# Mutating a nanobody against 7,8-dihydroneopterin aldolase

The starting design was a 124-residue nanobody (VHH) modelled against 7,8-dihydroneopterin aldolase from Prevotellaceae. All structures and binding effects described here were predicted by computation, and none was measured in a laboratory.

Target sequence: MHIHPTEIRLSDLRFRAYHGVLPQERVVGNDYCVNLSLTLSAVADATYTDQLEGTVNYAEAYQIVQAEMAAPSALLEHVAQRILTRLFNRFDLVEKAAVEVIKINPPFSADGAKAAVCLTATR

Starting nanobody: QVQLQESGGGLVQAGGSLRLSCAASGRTFSIANVGWFRQAPGKEREFVAAIDWRDGSTYDADSVKGRFAISRDNAKNTVYLQMNSLKPEDTAVYYCAAHAIYRDDGGVESRSYWGQGTQVTVSS

Computed backbone of the complex, before any changes:
Amino acid sequence: MHIHPTEIRLSDLRFRAYHGVLPQERVVGNDYCVNLSLTLSAVADATYTDQLEGTVNYAEAYQIVQAEMAAPSALLEHVAQRILTRLFNRFDLVEKAAVEVIKINPPFSADGAKAAVCLTATR
Amino acid sequence: QVQLQESGGGLVQAGGSLRLSCAASGRTFSIANVGWFRQAPGKEREFVAAIDWRDGSTYDADSVKGRFAISRDNAKNTVYLQMNSLKPEDTAVYYCAAHAIYRDDGGVESRSYWGQGTQVTVSS
């Protein structure tokens, strides 16, 4: 049996954040959903050792996303770029990463329209 | 937790002026943006003006541009809305809202806070 390079996913991360070009967005905020996929350069050692240091720490990856979502930006592309940059800088094992930042309409909106930016990067 | 208190509303004749105040109190880490919104009877709440707390940039809705001016006093954690050349269509409940950021050992968290509103009535 041959296990291929590990993919780690953090899905449906929910945030209230204040990104946007409209001034009202920066005062009242919007709901966001963030999806993250990390592909490692090889199978994580934790697959064989059951040791946390042999993989990407999911809590630290979440903390990076949380911190960048808490810093308002005009453009979601800029937020996504900041997240990717920190993930590559923190985790040497990451070969490829994809981040999707989804802006969800205001809570009282009936249509549930979404706007999303997805950035994918390789080391 | 942040508490917002509006004041300065009332009855004024068309063409007159009022200045609204929004004072922020409570335990806050920092204020990032403050804005004014209004709601007339039977209408949806609408944006009036906002100020970016860091650089002081101001933004006005088209319907009030040139007539209303938002300003701040950082020392008092207070935002003002100067309303000039008032028209009957400016009659509404005016609400202050703020985006506040607080930091603790676990990270950074953001919330929006709203005041209870102040009535402005412009008579012809």
């Amino acid at each position: 049996m041959h296990i291929h390079p590990t993919e780690i996913r953090l899905s449906d991360l929910r945030f209230r954040a204040y990104h946007g070009v409209l001034p009202q967005e920066r005062v009242v905020g919007n709901d966001y959903c963030v999806n993250l996929s990390l592909t490692l350069s090889a199978v994580a050692d934790a697959t064989y050792t059951d040791q946390l240091e042999g993989t990407v720490n999911y809590a630290e990856a979440y903390q990076i996303v949380q911190a960048e979502m808490a810093a308002p930006s005009a453009l979601l592309e800029h937020v996504a770029q900041r997240i990717l940059t920190r993930l590559f800088n923190r985790f040497d094992l990451v070969e490829k990463a994809a981040v999707e930042v989804i802006k969800i309409n205001p809570p009282f909106s009936a249509d549930g329209a979404k706007a999303a930016v997805c950035l994918t990067a390789t080391r | 937790q942040v508490q917002l208190q509006e004041s300065g509303g009332g009855l004024v004749q068309a063409g007159g002026s009022l200045r609204l105040s929004c004072a922020a109190s409570g335990r806050t880490f920092s204020i990032a943006n403050v804005g004014w919104f209004r709601q007339a009877p039977g209408k949806e709440r609408e944006f009036v003006a906002a100020i970016d707390w860091r650089d002081g940039s101001t933004y006005d809705a088209d319907s009030v541009k040139g007539r209303f001016a938002i300003s701040r006093d950082n020392a008092k954690n207070t935002v003002y809305l100067q309303m000039n050349s008032l028209k009957p269509e400016d009659t509404a409940v005016y609400y202050c809202a703020a985006h506040a950021i607080y930091r603790d050992d676990g990270g950074v968290e953001s919330r929006s806070y709203w005041g209870q509103g102040t009535q402005v009535t412009v008579s012809s």

Residues are numbered sequentially along each chain, without an antibody numbering scheme.

The nanobody sat against a helical stretch of the target carrying P23, Q24, R26, V27 and V28. It covered this stretch with framework residues F37, F47 and W114, along with N33 in CDR1 and Y59 in CDR2. In CDR3, H99 lay against target Y18 and V27 and hydrogen-bonded to the backbone of target R26. Binder V108 and S110 rested on target loop residues A70 and Y18, respectively, while binder S112 hydrogen-bonded to both Y18 and the helix backbone.

Each candidate was compared with the working design, meaning the best design up to that point.

## G35I

G35I, in CDR1, was predicted to destabilize the complex severely. The glycine had only grazed target V27, and with isoleucine the nanobody could not be placed reliably. A hydrophobic group beside a valine can look attractive, but glycine may be what lets these surfaces approach so closely. The mutation was dropped.

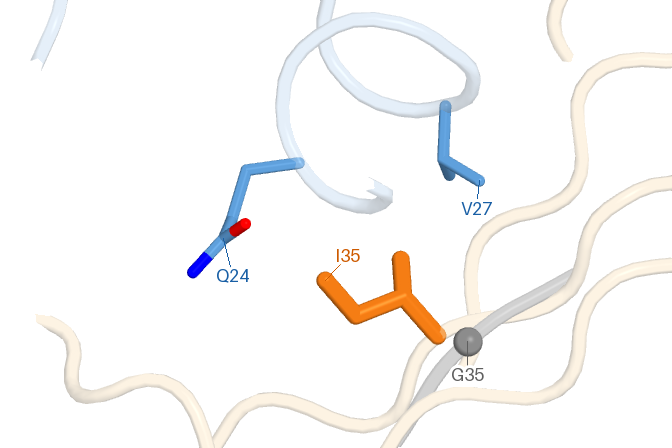
G35I near target Q24 and V27, with the old side chain in gray, the new one in orange and target residues in blue. Here and below, any dashes link polar atoms that lie close in one sampled model; some don't hold up in repeat predictions, and the text doesn't count them.

## S112T

With S112T in CDR3, the modelled interface improved. Serine had hydrogen-bonded to target Y18 through both backbone and side chain, and also to the backbone of target V27 and V28. Threonine preserved these bonds and added packing against V28. Its extra methyl group probably supplied nonpolar contact while leaving the hydroxyl in place. This candidate became the working design.

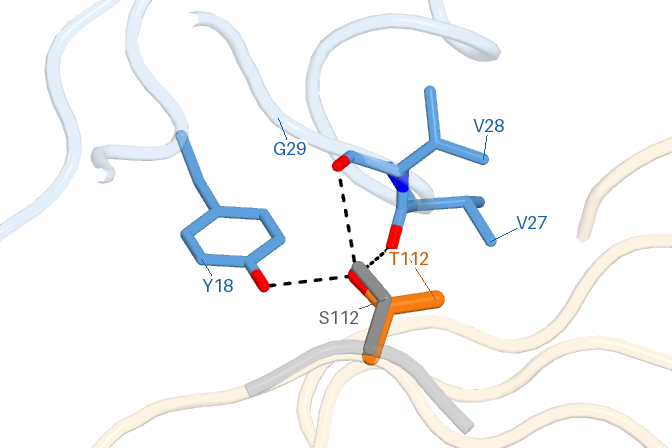
S112T with target Y18, V27, V28 and G29.

## A50W+S110Y

The pair A50W+S110Y was far inferior by the score and was discarded. Binder A50, in CDR2, had made slight contact with target P23 and V27, and binder S110 by now only brushed target Y18. With both replaced by aromatics, no convincing binding mode emerged. Crowding is plausible, although either ring could have caused it.

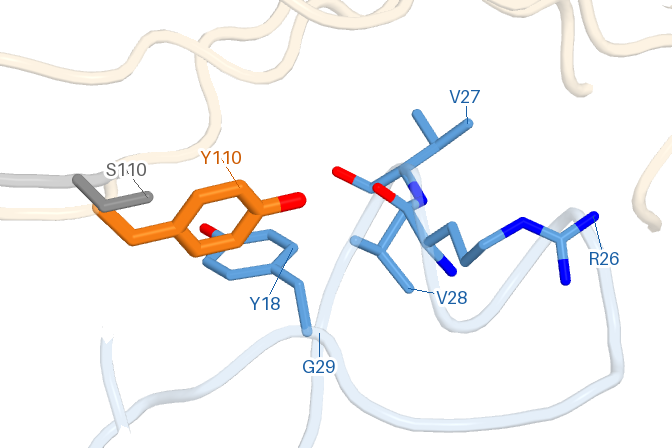
S110Y overlaid on the working design's pose, near target Y18, R26, V27 and V28.

## A50Y+S110E

Under A50Y+S110E, the modelled interface deteriorated sharply. The same light contacts with target P23, V27 and Y18 gave way to an uncertain placement. This pair and the previous one both put a large ring at binder position 50, suggesting limited room there, but the glutamate's charge may also have mattered. Neither mutation was kept.

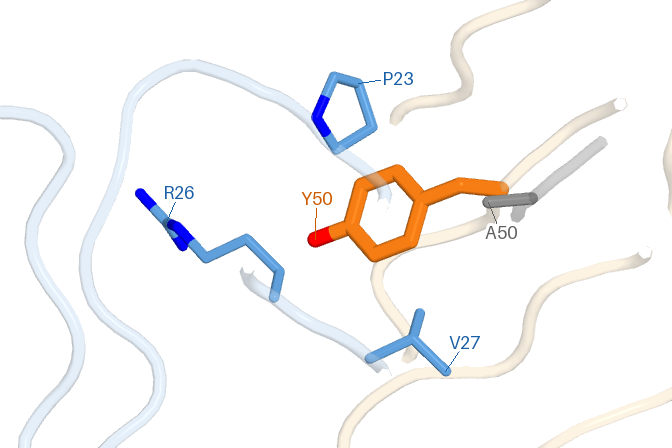
A50Y beside target P23, R26 and V27.

## V108M

V108M left the predicted stability of the complex essentially unchanged. In the working design, this CDR3 valine no longer held a consistent contact with the target, and the longer methionine found none either. Exchanging one unengaged hydrophobic side chain for another apparently mattered little, and valine stayed.

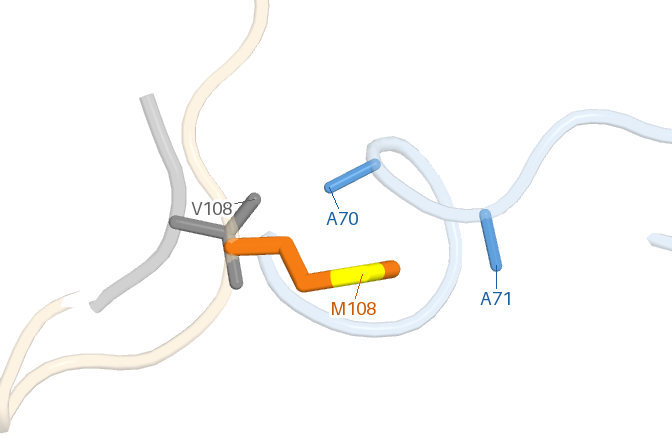
V108M with target A70 and A71.

## G35F+S110F

Together, G35F+S110F were predicted to destabilize the complex greatly. Binder G35 and S110 had skimmed target V27 and Y18, respectively, whereas the candidate had no dependable docked position. The earlier isoleucine result makes bulk at 35 a likely cause, leaving the effect of phenylalanine at 110 unknown. The working design still carried only S112T.

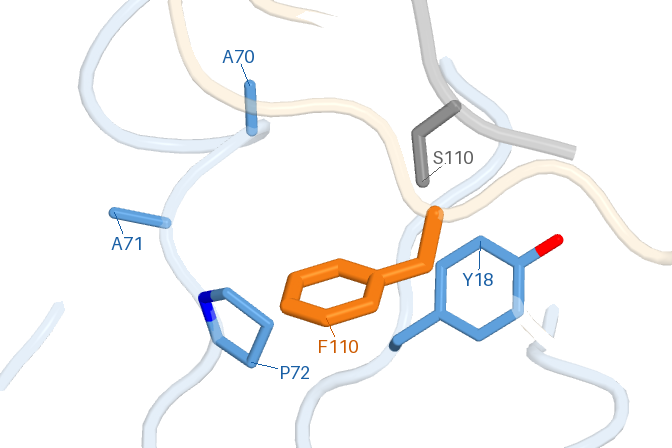
S110F superimposed on the working design's pose, with target Y18, A70, A71 and P72.

## N33I+S110N

The pair N33I+S110N was superior by the score. Binder I33 lay against target R26 and V27 as the asparagine had, offering a nonpolar surface that should suit valine and the aliphatic part of arginine. Binder N110 turned a marginal contact with target Y18 into packing and reached the backbone of target A70 with a hydrogen bond.

Elsewhere, binder D52 gained a salt bridge to target R26, showing that an unmutated residue can acquire a new role. The benefit cannot be assigned to either mutation alone, and both joined S112T in the working design.

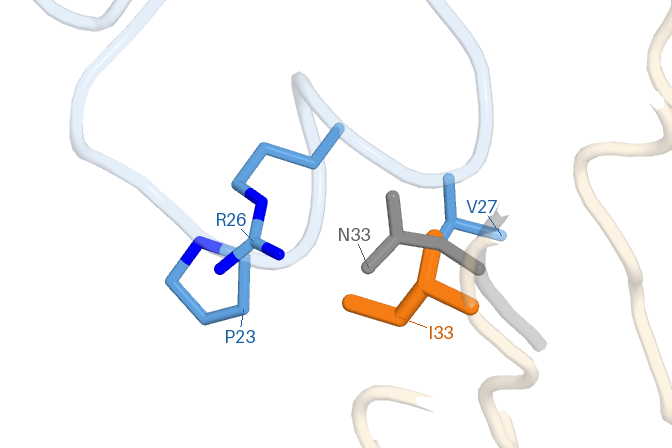
N33I beside target P23, R26 and V27.

## Y59H

With Y59H, the modelled interface neither improved nor deteriorated appreciably. In the working design, the tyrosine rested on target P23 and hydrogen-bonded to target R26. Histidine kept only the proline contact, which suggests that a ring against P23 mattered more than the hydrogen bond. Tyrosine was retained.

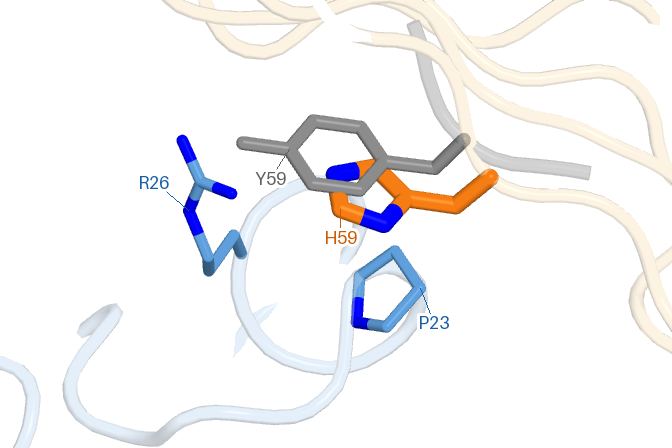
Y59H with target P23 and R26.

## G35L

G35L proved far inferior by the score and was set aside. In place of glycine's glancing contact with target V27, there was no trustworthy bound arrangement. Leucine branches farther from the backbone than isoleucine does, so their shared result points to a lack of space more than to a particular shape.

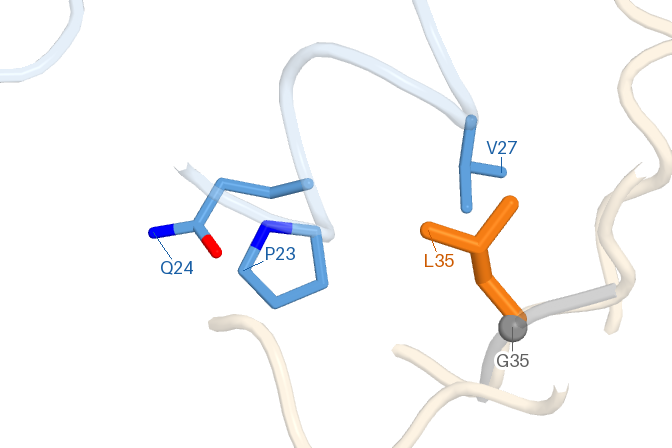
G35L laid onto the working design's pose, near target P23, Q24 and V27.

## G35P+N110D

The modelled interface deteriorated badly with G35P+N110D, and neither was adopted. Binder G35 had bordered target V27, and N110 had engaged target Y18 and the A70 backbone, but the candidate could not be docked with confidence. Proline restricts the backbone and removes its amide hydrogen. Aspartate adds a charge and cannot donate a hydrogen bond as asparagine does. Either change could have contributed.

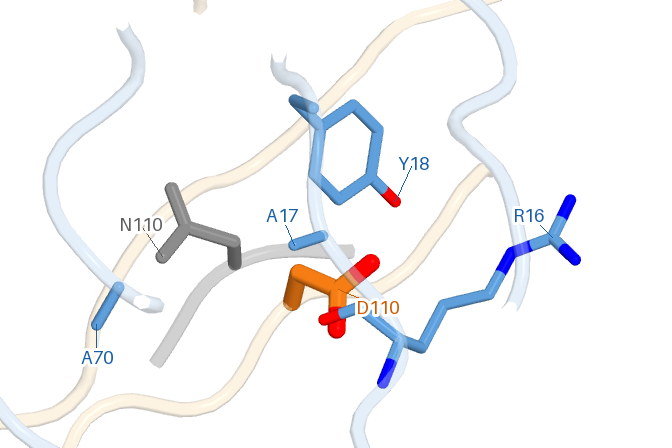
N110D overlaid on the working design's pose, with target R16, A17, Y18 and A70.

## G35E+Y59S+T112E

The combination G35E+Y59S+T112E was predicted to be strongly destabilizing, and its placement was unresolved. It put a charge beside target V27, removed the ring that covered target P23, and replaced the threonine bonded to target Y18 and the helix backbone. Burying carboxylates without compensating partners is generally costly, but the individual effects could not be separated. The working design stayed as it was.

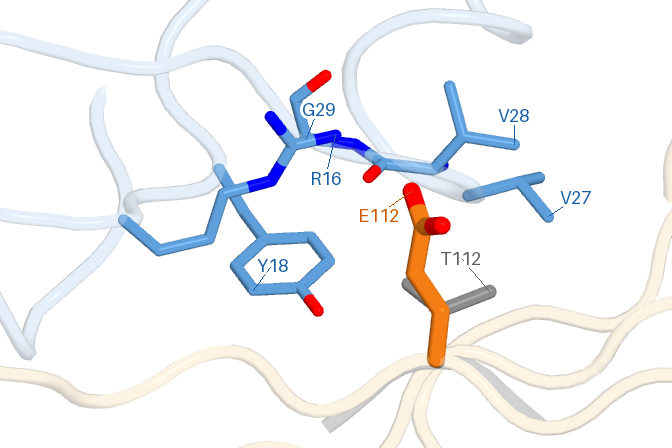
T112E superimposed on the working design's pose, near target R16, Y18, V27 and V28.

## D52R

D52R, in CDR2, was markedly inferior by the score. Aspartate had formed the salt bridge with target R26, and arginine left no credible model of the complex. Reversing the charge probably turned attraction into repulsion, with added bulk as a possible further cost. D52 was kept.

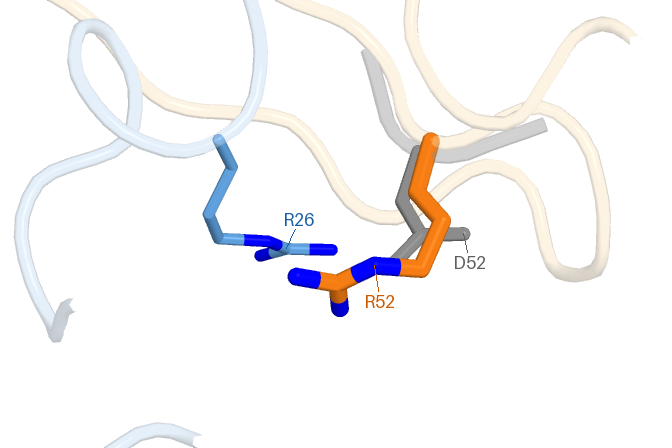
D52R laid onto the working design's pose, with target R26.

## Y59F+V108M+R111M

The combination Y59F+V108M+R111M was predicted to stabilize the complex. Binder F59 stayed against target P23 while giving up the hydrogen bond to target R26. Binder M108 settled against target A70 and A71, where valine had lacked a lasting contact. In CDR3, M111 only brushed target Y18, as arginine had, and T112 lost its hydrogen bond to the backbone of target V28.

Added nonpolar packing may have outweighed the lost bonds. However, V108M alone had made no difference in an earlier design, so any contribution from it may depend on its neighbours. All three mutations entered the working design.

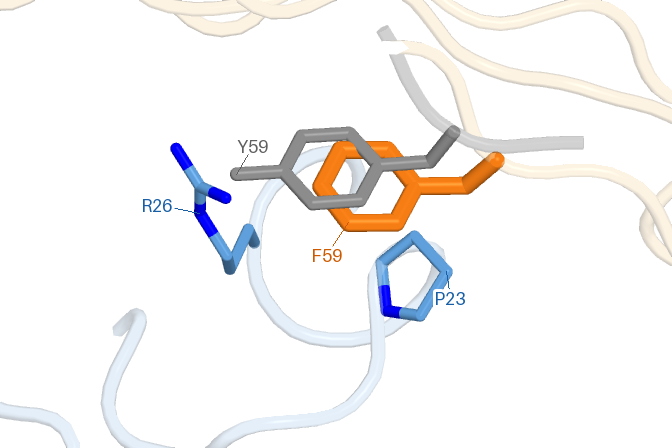
Y59F beside target P23 and R26.

## A98V

A98V came out about level by the score and was not carried forward. The alanine, at the base of CDR3, had lightly touched target V27, whereas valine made no persistent target contact. Binder M108 also lost its packing against target A71. The larger side chain seemed to be tolerated without adding anything to the interface.

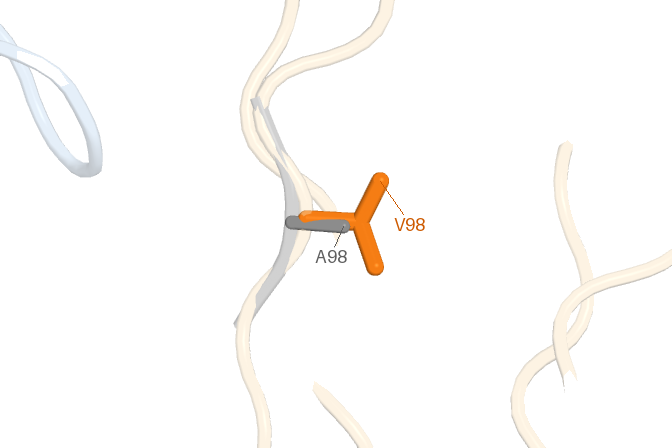
A98V, with no target residue near enough to be drawn.

## V34A+G35E+F59Y

With V34A+G35E+F59Y, the modelled interface deteriorated greatly. Binder V34 and G35 had both grazed target V27 and F59 had covered target P23, but the candidate found no reliable position. Tyrosine at 59 had been compatible with earlier designs, so suspicion falls mainly on the CDR1 changes, especially the loss of glycine. None was retained.

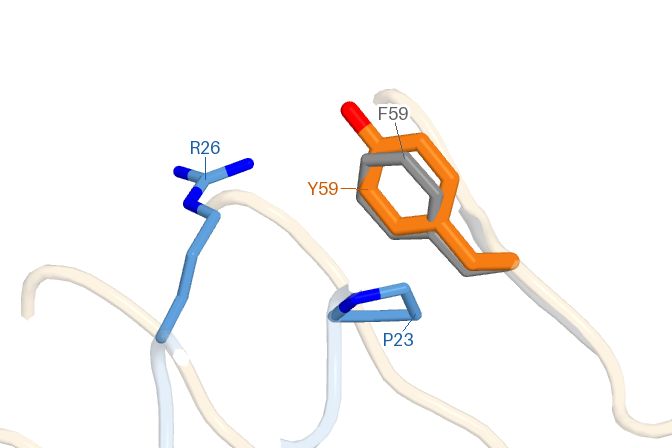
F59Y overlaid on the working design's pose, near target P23 and R26.

## T112N

T112N was predicted to destabilize the complex substantially. Threonine had hydrogen-bonded to target Y18 and the V27 backbone while packing against target V28. Asparagine can also form hydrogen bonds, yet it gave no well-defined complex. Since serine and threonine both fitted, and the candidates with asparagine or glutamate did not, this site probably needs a short side chain with a hydroxyl. T112 remained.

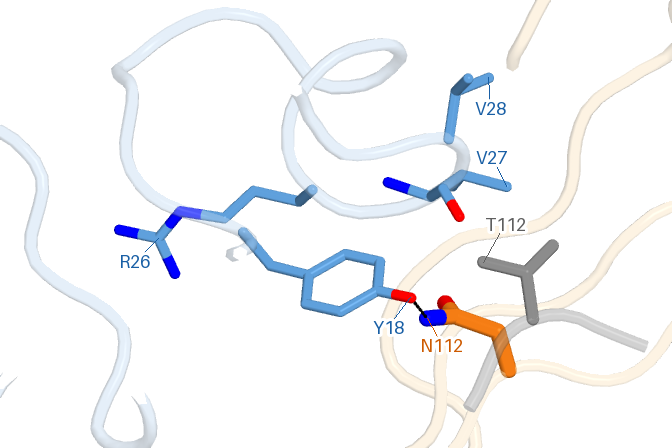
T112N among target Y18, R26, V27 and V28.

## V34R

By the score, V34R was far inferior, and valine was kept. It had scarcely touched target V27, so the contacts do not explain why the arginine variant could not be placed. This position usually points into an antibody domain's core, where a long, charged side chain could disturb the fold supporting CDR1.

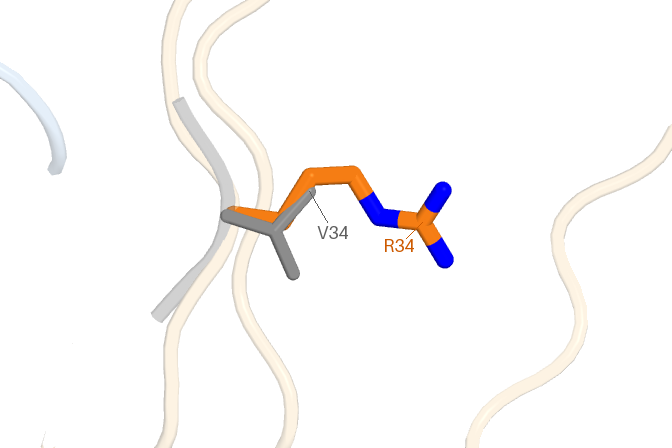
V34R, with no target residue close enough to appear.

## A50N

A50N made the modelled interface deteriorate sharply and was rejected. Where alanine had only skimmed target P23 and V27, asparagine hydrogen-bonded to the P23 backbone and packed against V27, but the nanobody shifted on the target. As with the aromatic candidates, a residue larger than alanine may not have fitted the original arrangement. New local contacts can therefore accompany a poorer interface overall.

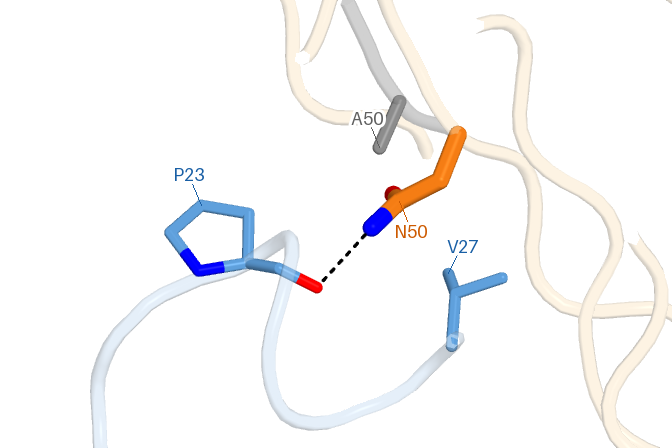
A50N beside target P23 and V27.

## The resulting design

The best design carried N33I+Y59F+V108M+S110N+R111M+S112T. It was far superior to the starting nanobody by the score, and its interface was predicted with confidence.

Final nanobody: QVQLQESGGGLVQAGGSLRLSCAASGRTFSIAIVGWFRQAPGKEREFVAAIDWRDGSTFDADSVKGRFAISRDNAKNTVYLQMNSLKPEDTAVYYCAAHAIYRDDGGMENMTYWGQGTQVTVSS

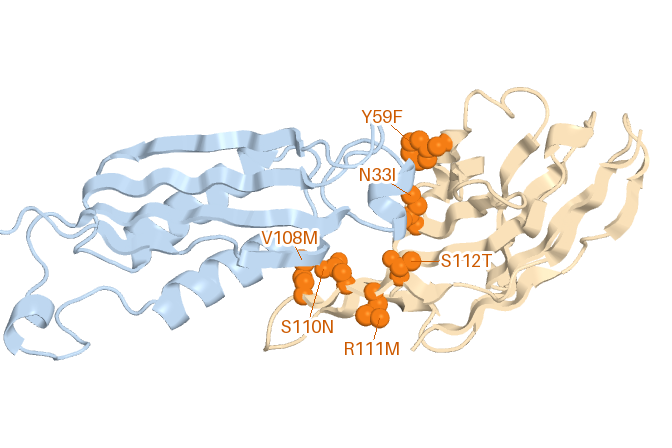
The whole final complex, with the target in pale blue, the binder in pale orange and the side chains that differ from the start as orange spheres.

## What this target wants from a binder

The predictions favored a close, largely nonpolar cover over the target helix from P23 to V28. Binder I33, F37, F47, F59, H99 and W114 supplied it, although the framework aromatics and H99 were never varied. Position 59 accepted several kinds of ring against target P23, and an acidic residue at binder position 52 complemented target R26.

Around target Y18, the models preferred a short hydroxyl-bearing residue at binder position 112, with threonine ahead of serine. Binder N110 and M108 extended the interface to the target loop at A70 and A71, though each was favored only in combination with other mutations.

The predictions argued against replacing binder G35, enlarging A50, putting arginine at 34 or 52, or lengthening the side chain at 112. Sparse contact at 35 and 50 did not appear to mean spare room, and the favored designs kept both positions small.